# Replacements in a nanobody against a periplasmic mercury ion-binding protein

A phenylalanine, directly before a closely spaced pair of cysteines, marked the site on this alphaproteobacterial periplasmic mercury ion-binding protein. Complexes of target and nanobody were modeled, so structures and outcomes alike were computed rather than measured.

Target: MAAPQQARIEVSELFCPSCPLIAAQAVKSIDSVEIIEGDYDQDAETIVFLVSFDDAVTNAEEIADAPFEYGYPGRVLEMLTGS

Starting nanobody: QVQLVESGGGLVQAGGSLRLSCAASGRTDSIFFMGWFRQAQGKEREFVATIRIKRGRTYYTNSVKGRFTISRDDATNTVYLQMNSLKPEDTAIYYCAAIIGPHGYGPFREEAYDYWGQGTQVTVSS

The predicted pose of the binder on its target:
């Protein structure tokens, strides 16, 4: 079994109290994705998720695009090389 | 209350350019975003571009990246959409819209926008 891939995903323009929760919901909706941690910066209105995923199922760009369903910009900040 | 008035639409040949304007009036000091959506005949309205007021960050739908530029003039509370290299597929009614309050949607979704202009027609002939 290969180890899951990891990436840091930034979601921006979280200008409302519920926005970070909506962003998390969008990211978690992608198959195989687990959020390991989130680093919310209220002043910058961003959250950075550390996620794990199965690269046979999805990829970091698809995960970063998931918040677009709710209208939030997302991007991959970095890929973490495997274990 | 915010009022939005679009102008600058018209007929243009493919490869040409137009600049749309959206003048905001009323209680404009609380606007978070101003942006553009478009609706082609028989299609759903779609996101084109938006700008975060005060921070200046801009966002574009993929089909217009590199061709369209959104900008603002704070002195006149006006947002512009410079449309270059126009294609027949860009033919639509273009709507200006503004986000005043948080709604749990981000700026790429029309549901986030509280106020809308009347629309201005852009027609690109081949």
């Amino acid at each position: 079994m290969a180890a899951p891939q990891q990436a840091r995903i930034e979601v921006s323009e979280l200008f409302c109290p519920s926005c970070p929760l909506i962003a998390a919901q969008a990211v978690k909706s992608i198959d195989s994705v687990e959020i390991i941690e989130g680093d919310y910066d209220q002043d910058a209105e961003t959250i950075v998720f550390l996620v794990s995923f199965d690269d046979a199922v999805t990829n970091a760009e698809e995960i970063a695009d998931a918040p677009f369903e709710y209208g939030y910009p997302g991007r991959v900040l970095e890929m973490l090389t495997g274990s | 209350q915010v009022q939005l008035v679009e102008s600058g639409g018209g007929l243009v040949q493919a490869g040409g350019s137009l600049r749309l304007s959206c003048a905001a009036s009323g209680r404009t000091d609380s606007i978070f975003f101003m942006g553009w959506f478009r609706q082609a005949q028989g299609k759903e309205r779609e996101f084109v571009a938006t700008i975060r007021i005060k921070r200046g960050r801009t966002y574009y739908t993929n089909s217009v990246k590199g061709r369209f530029t959104i900008s603002r003039d704070d002195a006149t509370n006006t947002v512009y959409l410079q449309m270059n290299s126009l294609k027949p597929e860009d033919t639509a009614i273009y709507y200006c819209a503004a986000i005043i309050g948080p709604h749990g949607y981000g700026p790429f979704r029309e549901e986030a926008y509280d106020y809308w202009g009347q629309g201005t027609q852009v027609t690109v002939s081949s």

Numbering ran sequentially along each chain, without an antibody scheme. Each step altered the nanobody, and its replacements were kept only if they improved on the running best, initially the starting design.

## Step 1: Arg52→Trp, Arg55→Leu, Tyr59→Phe, Gly104→Leu

These replacements were predicted to reduce affinity and gave no reliable complex. In CDR2, both arginines had formed salt bridges with target Glu45, while Arg52 and Tyr59 had engaged target Glu13. Gly104 in CDR3 had only grazed the target. Hydrophobic groups probably suited the acidic patch poorly.

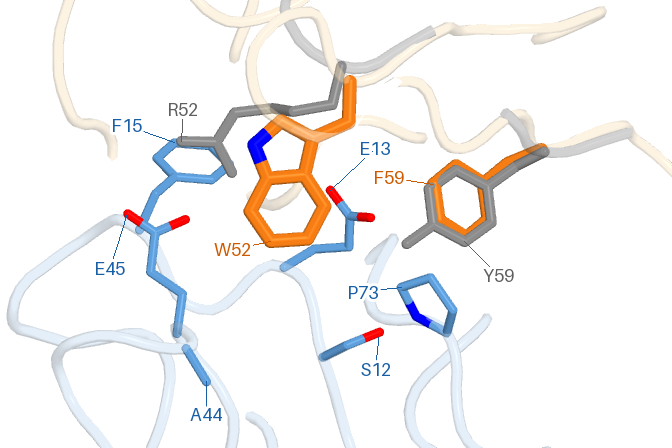
Arg52→Trp and Tyr59→Phe near target Glu13 and Glu45, with old side chains gray, new ones orange and target residues blue. Here and below, any dashes link polar atoms that lie close in one sampled model; the discussion ignores those that don't recur across predictions.

## Step 2: Arg57→Pro, Tyr105→Asn

Modeled together, these appeared to impair binding, leaving the pose uncertain. Arg57 in CDR2 had brushed target Glu13, and Tyr105 in CDR3 had rested against target Tyr70. Proline may have strained its loop, or asparagine offered too little packing surface.

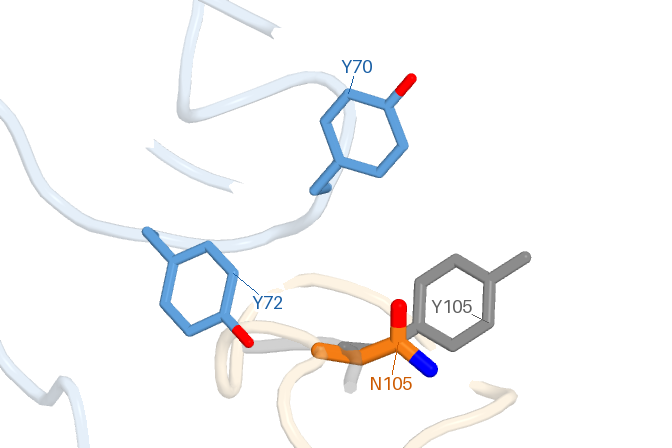
Tyr105→Asn, laid onto the earlier pose, beside target Tyr70 and Tyr72.

## Step 3: Phe108→Tyr, Arg109→Ser

With these CDR3 replacements, the predicted grip was worse and no dependable pose emerged. Phe108 had nestled against target Phe68, Gly71, Tyr72 and Pro73, and Arg109 had hydrogen-bonded to the target's Glu69 backbone. An added hydroxyl may have fitted this largely nonpolar patch badly.

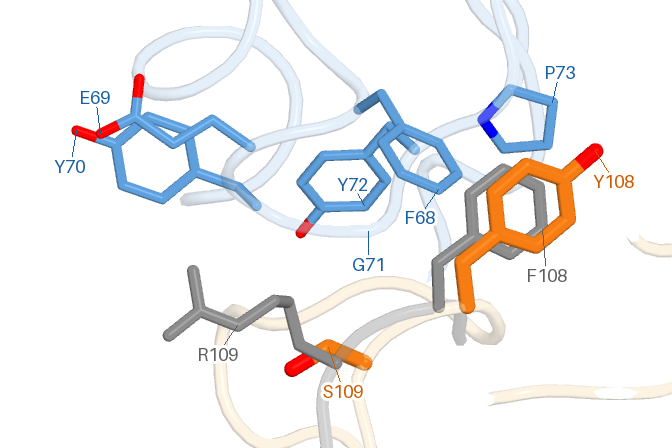
Phe108→Tyr and Arg109→Ser beside target Phe68 through Pro73.

## Step 4: Phe33→Asp, Tyr59→Met

This pair appeared detrimental to predicted binding, with no settled pose. Phe33 in CDR1 had covered target Glu13 and Phe15. Aspartate would bring like charge toward that glutamate, and methionine could not reproduce Tyr59's hydrogen bond to it.

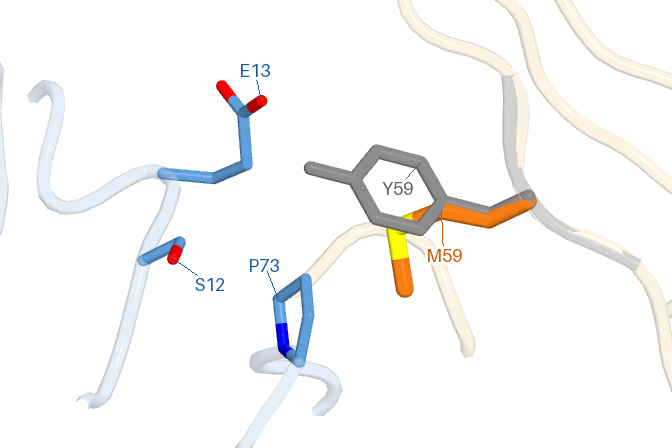
Tyr59→Met, laid onto the earlier pose, near target Glu13 and Pro73.

## Step 5: Tyr105→Arg

As for Tyr105→Arg, the nanobody ended up binding worse in the model and could not be placed reliably. Losing ring-to-ring packing with target Tyr70 plausibly mattered in this background.

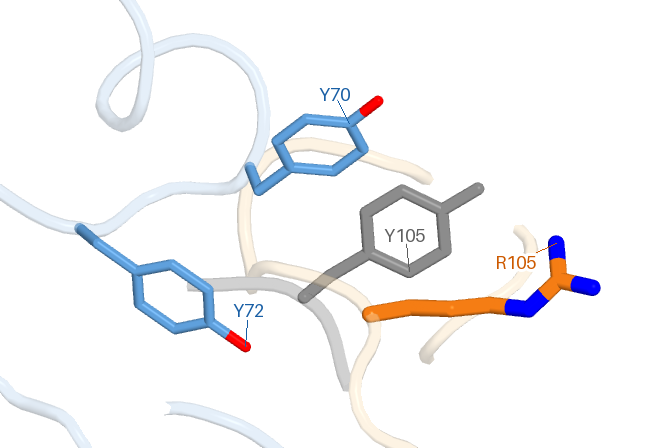
Tyr105→Arg beside target Tyr70 and Tyr72.

## Step 6: Arg55→Lys, Tyr105→Ile

The predicted outcome was a loss of affinity, without a trustworthy pose. Besides pairing with target Glu45, Arg55 had hydrogen-bonded to the target backbone at Asp43 and Ala44, a network lysine might struggle to span. Isoleucine also removed the ring facing target Tyr70.

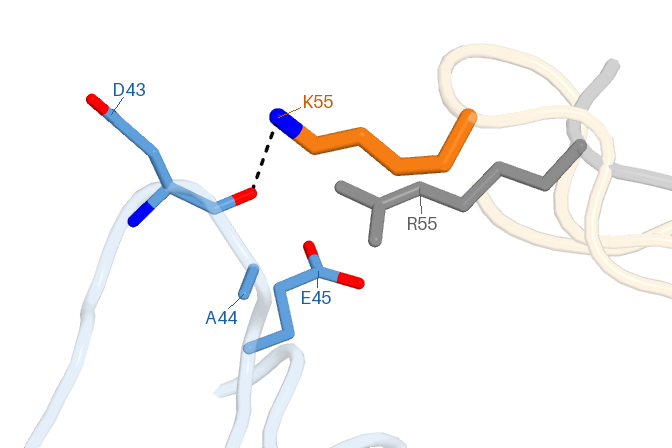
Arg55→Lys near target Asp43, Ala44 and Glu45.

## Step 7: Gly106→Leu, Arg109→His

These CDR3 replacements were predicted to lower affinity, and the pose was unresolved. Gly106 had bonded backbone to backbone with target Tyr70, an approach leucine might obstruct. Histidine lacked the reach of Arg109 toward target Glu69.

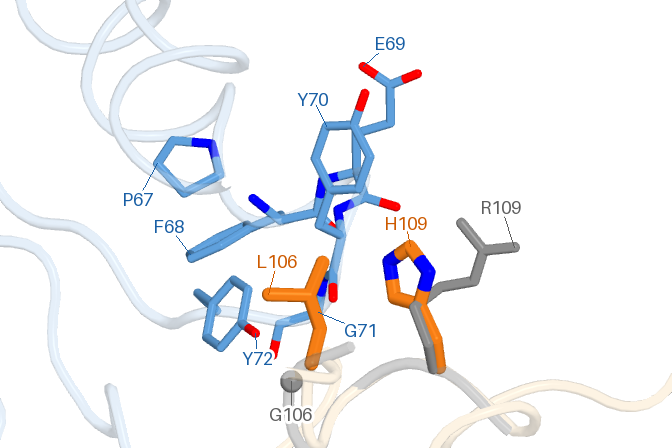
Gly106→Leu and Arg109→His, laid onto the earlier pose, near target Glu69, Tyr70 and Gly71.

## Step 8: Tyr59→Phe

Modeled alone, Tyr59→Phe appeared to impair binding and yielded no credible complex. Only the hydroxyl was removed, suggesting that its hydrogen bond to target Glu13 mattered and that packing against target Pro73 was insufficient.

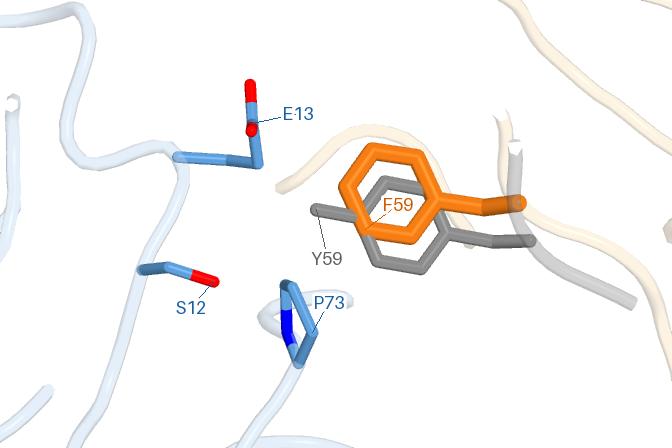
Tyr59→Phe near target Glu13 and Pro73.

## Step 9: Arg57→Gln, Gly106→Pro

With this pair, the nanobody was expected to grip less well, and its placement was doubtful. Arg57 had been marginal at target Glu13. Proline, which lacks an amide hydrogen and restricts the chain, may have disrupted Gly106's backbone bond with target Tyr70.

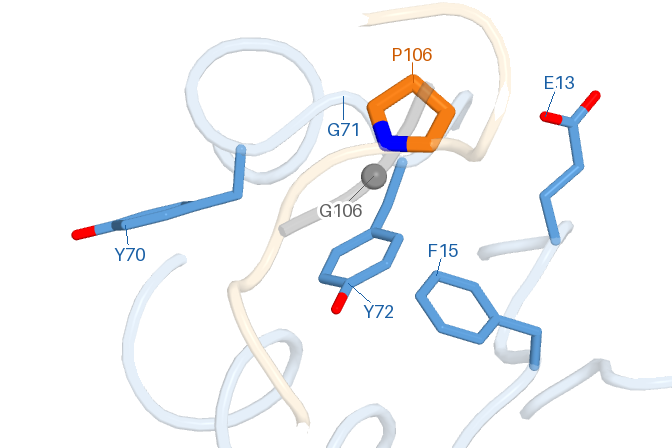
Gly106→Pro near target Tyr70, Gly71 and Tyr72.

## Step 10: Phe32→Ile, His103→Lys, Phe108→Leu, Arg109→Ala

This set appeared beneficial to predicted binding and became the running best. Ile32 in CDR1 still packed against target Phe15. In CDR3, Lys103 grazed target Cys16, Cys19 and Tyr72, where histidine had made no steady contact. Leu108 gave up target Tyr72 but retained Phe68, Pro73 and the backbone bond to Gly71. Ala109 lost the bond to target Glu69. The contacts did not explain the gain, and no replacement could be credited individually.

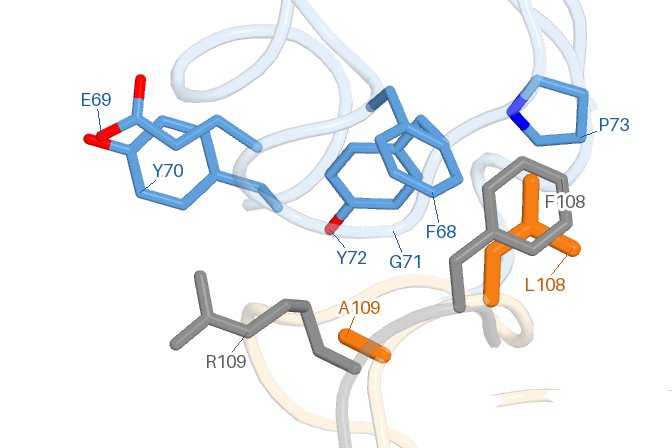
Phe108→Leu and Arg109→Ala beside target Phe68 through Pro73.

## Step 11: Gly104→Pro

As for Gly104→Pro, the nanobody ended up with better computed binding, and the replacement was kept. Glycine's backbone bond to target Tyr72 in the running best gave way to light contact with target Cys16, Ser18, Ile22 and Tyr72. Nanobody Pro107 newly met target Phe15. Proline may have stiffened CDR3 in a favorable shape.

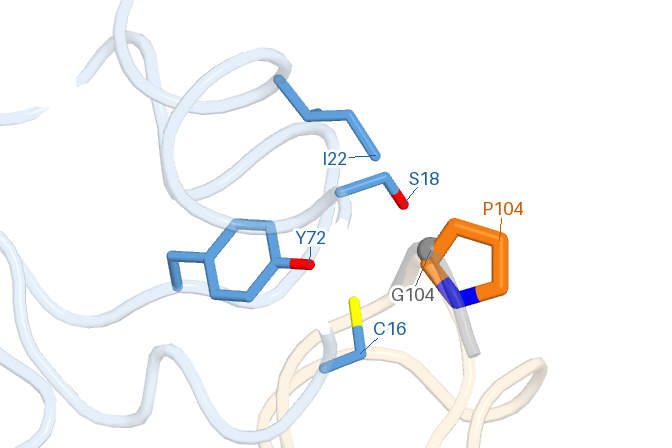
Gly104→Pro near target Cys16, Ser18, Ile22 and Tyr72.

## Step 12: Phe33→Tyr, Tyr105→Arg

The predicted outcome was a gain of affinity, and both were carried forward. Tyr33 preserved packing on target Glu13 and Phe15 and added a hydrogen bond to Glu13. Arg105 retained tyrosine's packing on target Tyr70 and backbone bond to target Tyr72. Nanobody Ile32 and Ile99 regained contact with target Phe15 as Pro107 lost it. Since Arg105 had been unfavorable in step 5, the new hydroxyl or the remodeled CDR3 may have made the difference.

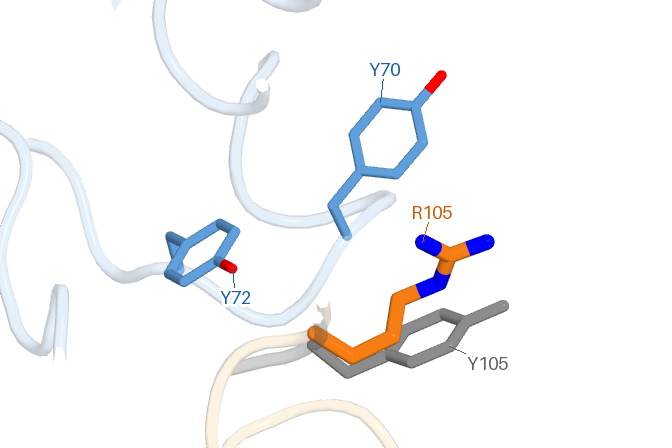
Tyr105→Arg beside target Tyr70 and Tyr72.

## Step 13: Arg57→Asn, Tyr59→Asn

These replacements were predicted to enhance affinity and were retained. Arg57, by then salt-bridged to target Glu13, became a hydrogen-bonding asparagine. Asn59 kept the bond to Glu13 and the packing on target Pro73, suggesting that a donor mattered more here than a ring. Nanobody Pro107 returned to target Phe15, although Arg52 released target Glu13 and Arg105 lost its bond to target Tyr72.

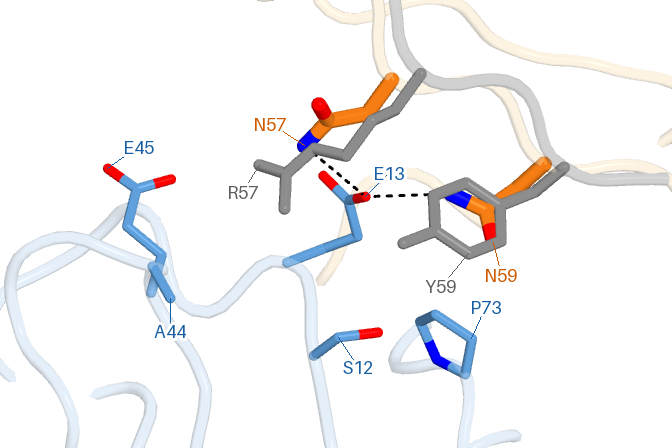
Tyr59→Asn and Arg57→Asn near target Glu13, Glu45 and Pro73.

## Step 14: Arg105→Trp, Gly106→Leu

Modeled together, these appeared to impair binding severely, leaving no reliable pose. Both positions had lain against target Tyr70, where added bulk may have prevented the close backbone approach of Gly106.

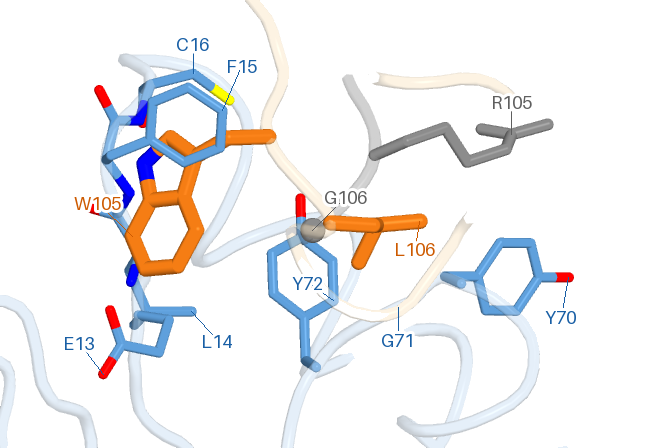
Arg105→Trp and Gly106→Leu, laid onto the earlier pose, near target Phe15, Tyr70 and Tyr72.

## Step 15: Arg55→His, Asn57→Tyr

With this pair, the predicted grip was far worse. His55 only skimmed target Asp43 and Glu45, forfeiting arginine's backbone bond and salt bridge. Tyr57 brushed target Glu13 without asparagine's hydrogen bond. These polar losses probably accounted for the decline.

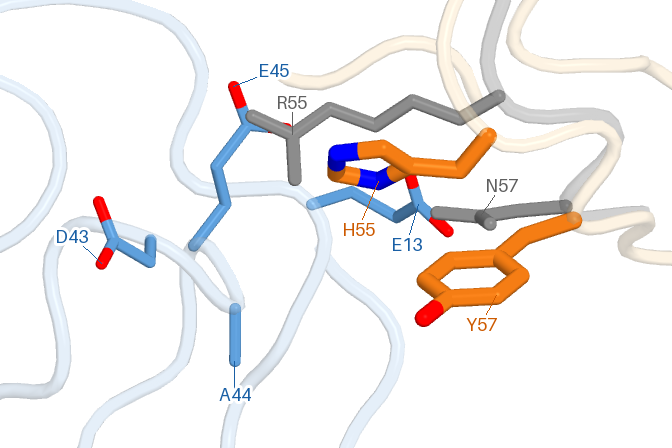
Arg55→His and Asn57→Tyr near target Glu13, Asp43 and Glu45.

## Step 16: Ile32→Val, Arg52→Tyr, Pro102→Ile, Arg105→Tyr

This set appeared strongly detrimental to predicted binding, and the pose was uncertain. Ile32, Pro102 and Arg105 had packed against target Phe15, Cys16 and Tyr70, respectively. Tyrosine could not supply Arg52's salt bridge to target Glu45, one possible cause among several.

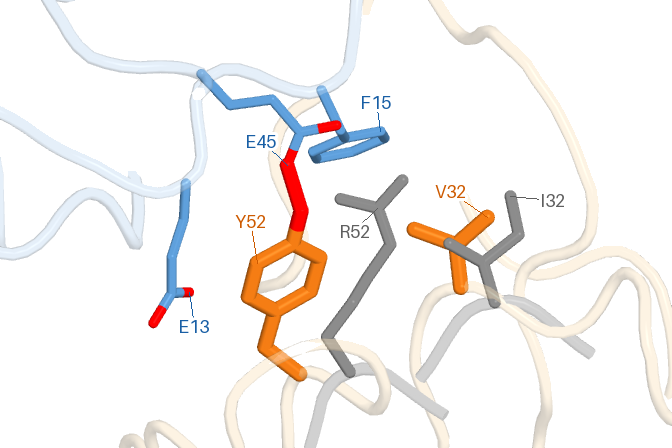
Arg52→Tyr and Ile32→Val near target Glu13, Phe15 and Glu45.

## What the predictions favored

The best design combined steps 10 through 13. Its modeled interface was confident, and its predicted binding was far better than at the start.

Final nanobody: QVQLVESGGGLVQAGGSLRLSCAASGRTDSIIYMGWFRQAQGKEREFVATIRIKRGNTNYTNSVKGRFTISRDDATNTVYLQMNSLKPEDTAIYYCAAIIGPKPRGPLAEEAYDYWGQGTQVTVSS

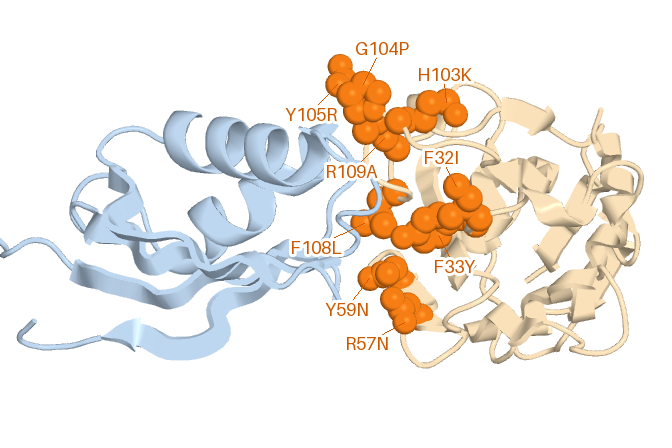
The final complex, with the target pale blue, the nanobody pale orange and side chains differing from the start as orange spheres.

At the target's acidic patch, the predictions favored nanobody Arg52 and Arg55 facing Glu45, and neutral hydrogen-bond donors, Tyr33, Asn57 and Asn59, around Glu13. Target Phe15 was best served by nonpolar packing from nanobody Ile32, Tyr33, Ile99 and Pro107, with Pro102 against target Cys16.

In CDR3, they favored proline at 104, glycine at 106 for backbone pairing with target Tyr70, and leucine at 108 against target Phe68 and Pro73 while bonding to the Gly71 backbone. Arginine at 105 suited only the later background.

Designs fared worse when they replaced Arg52 or Arg55, put an acid at 33, removed the donor at 59 or gave up Gly106. Most of these replacements came in combinations, so their individual costs remained inferences.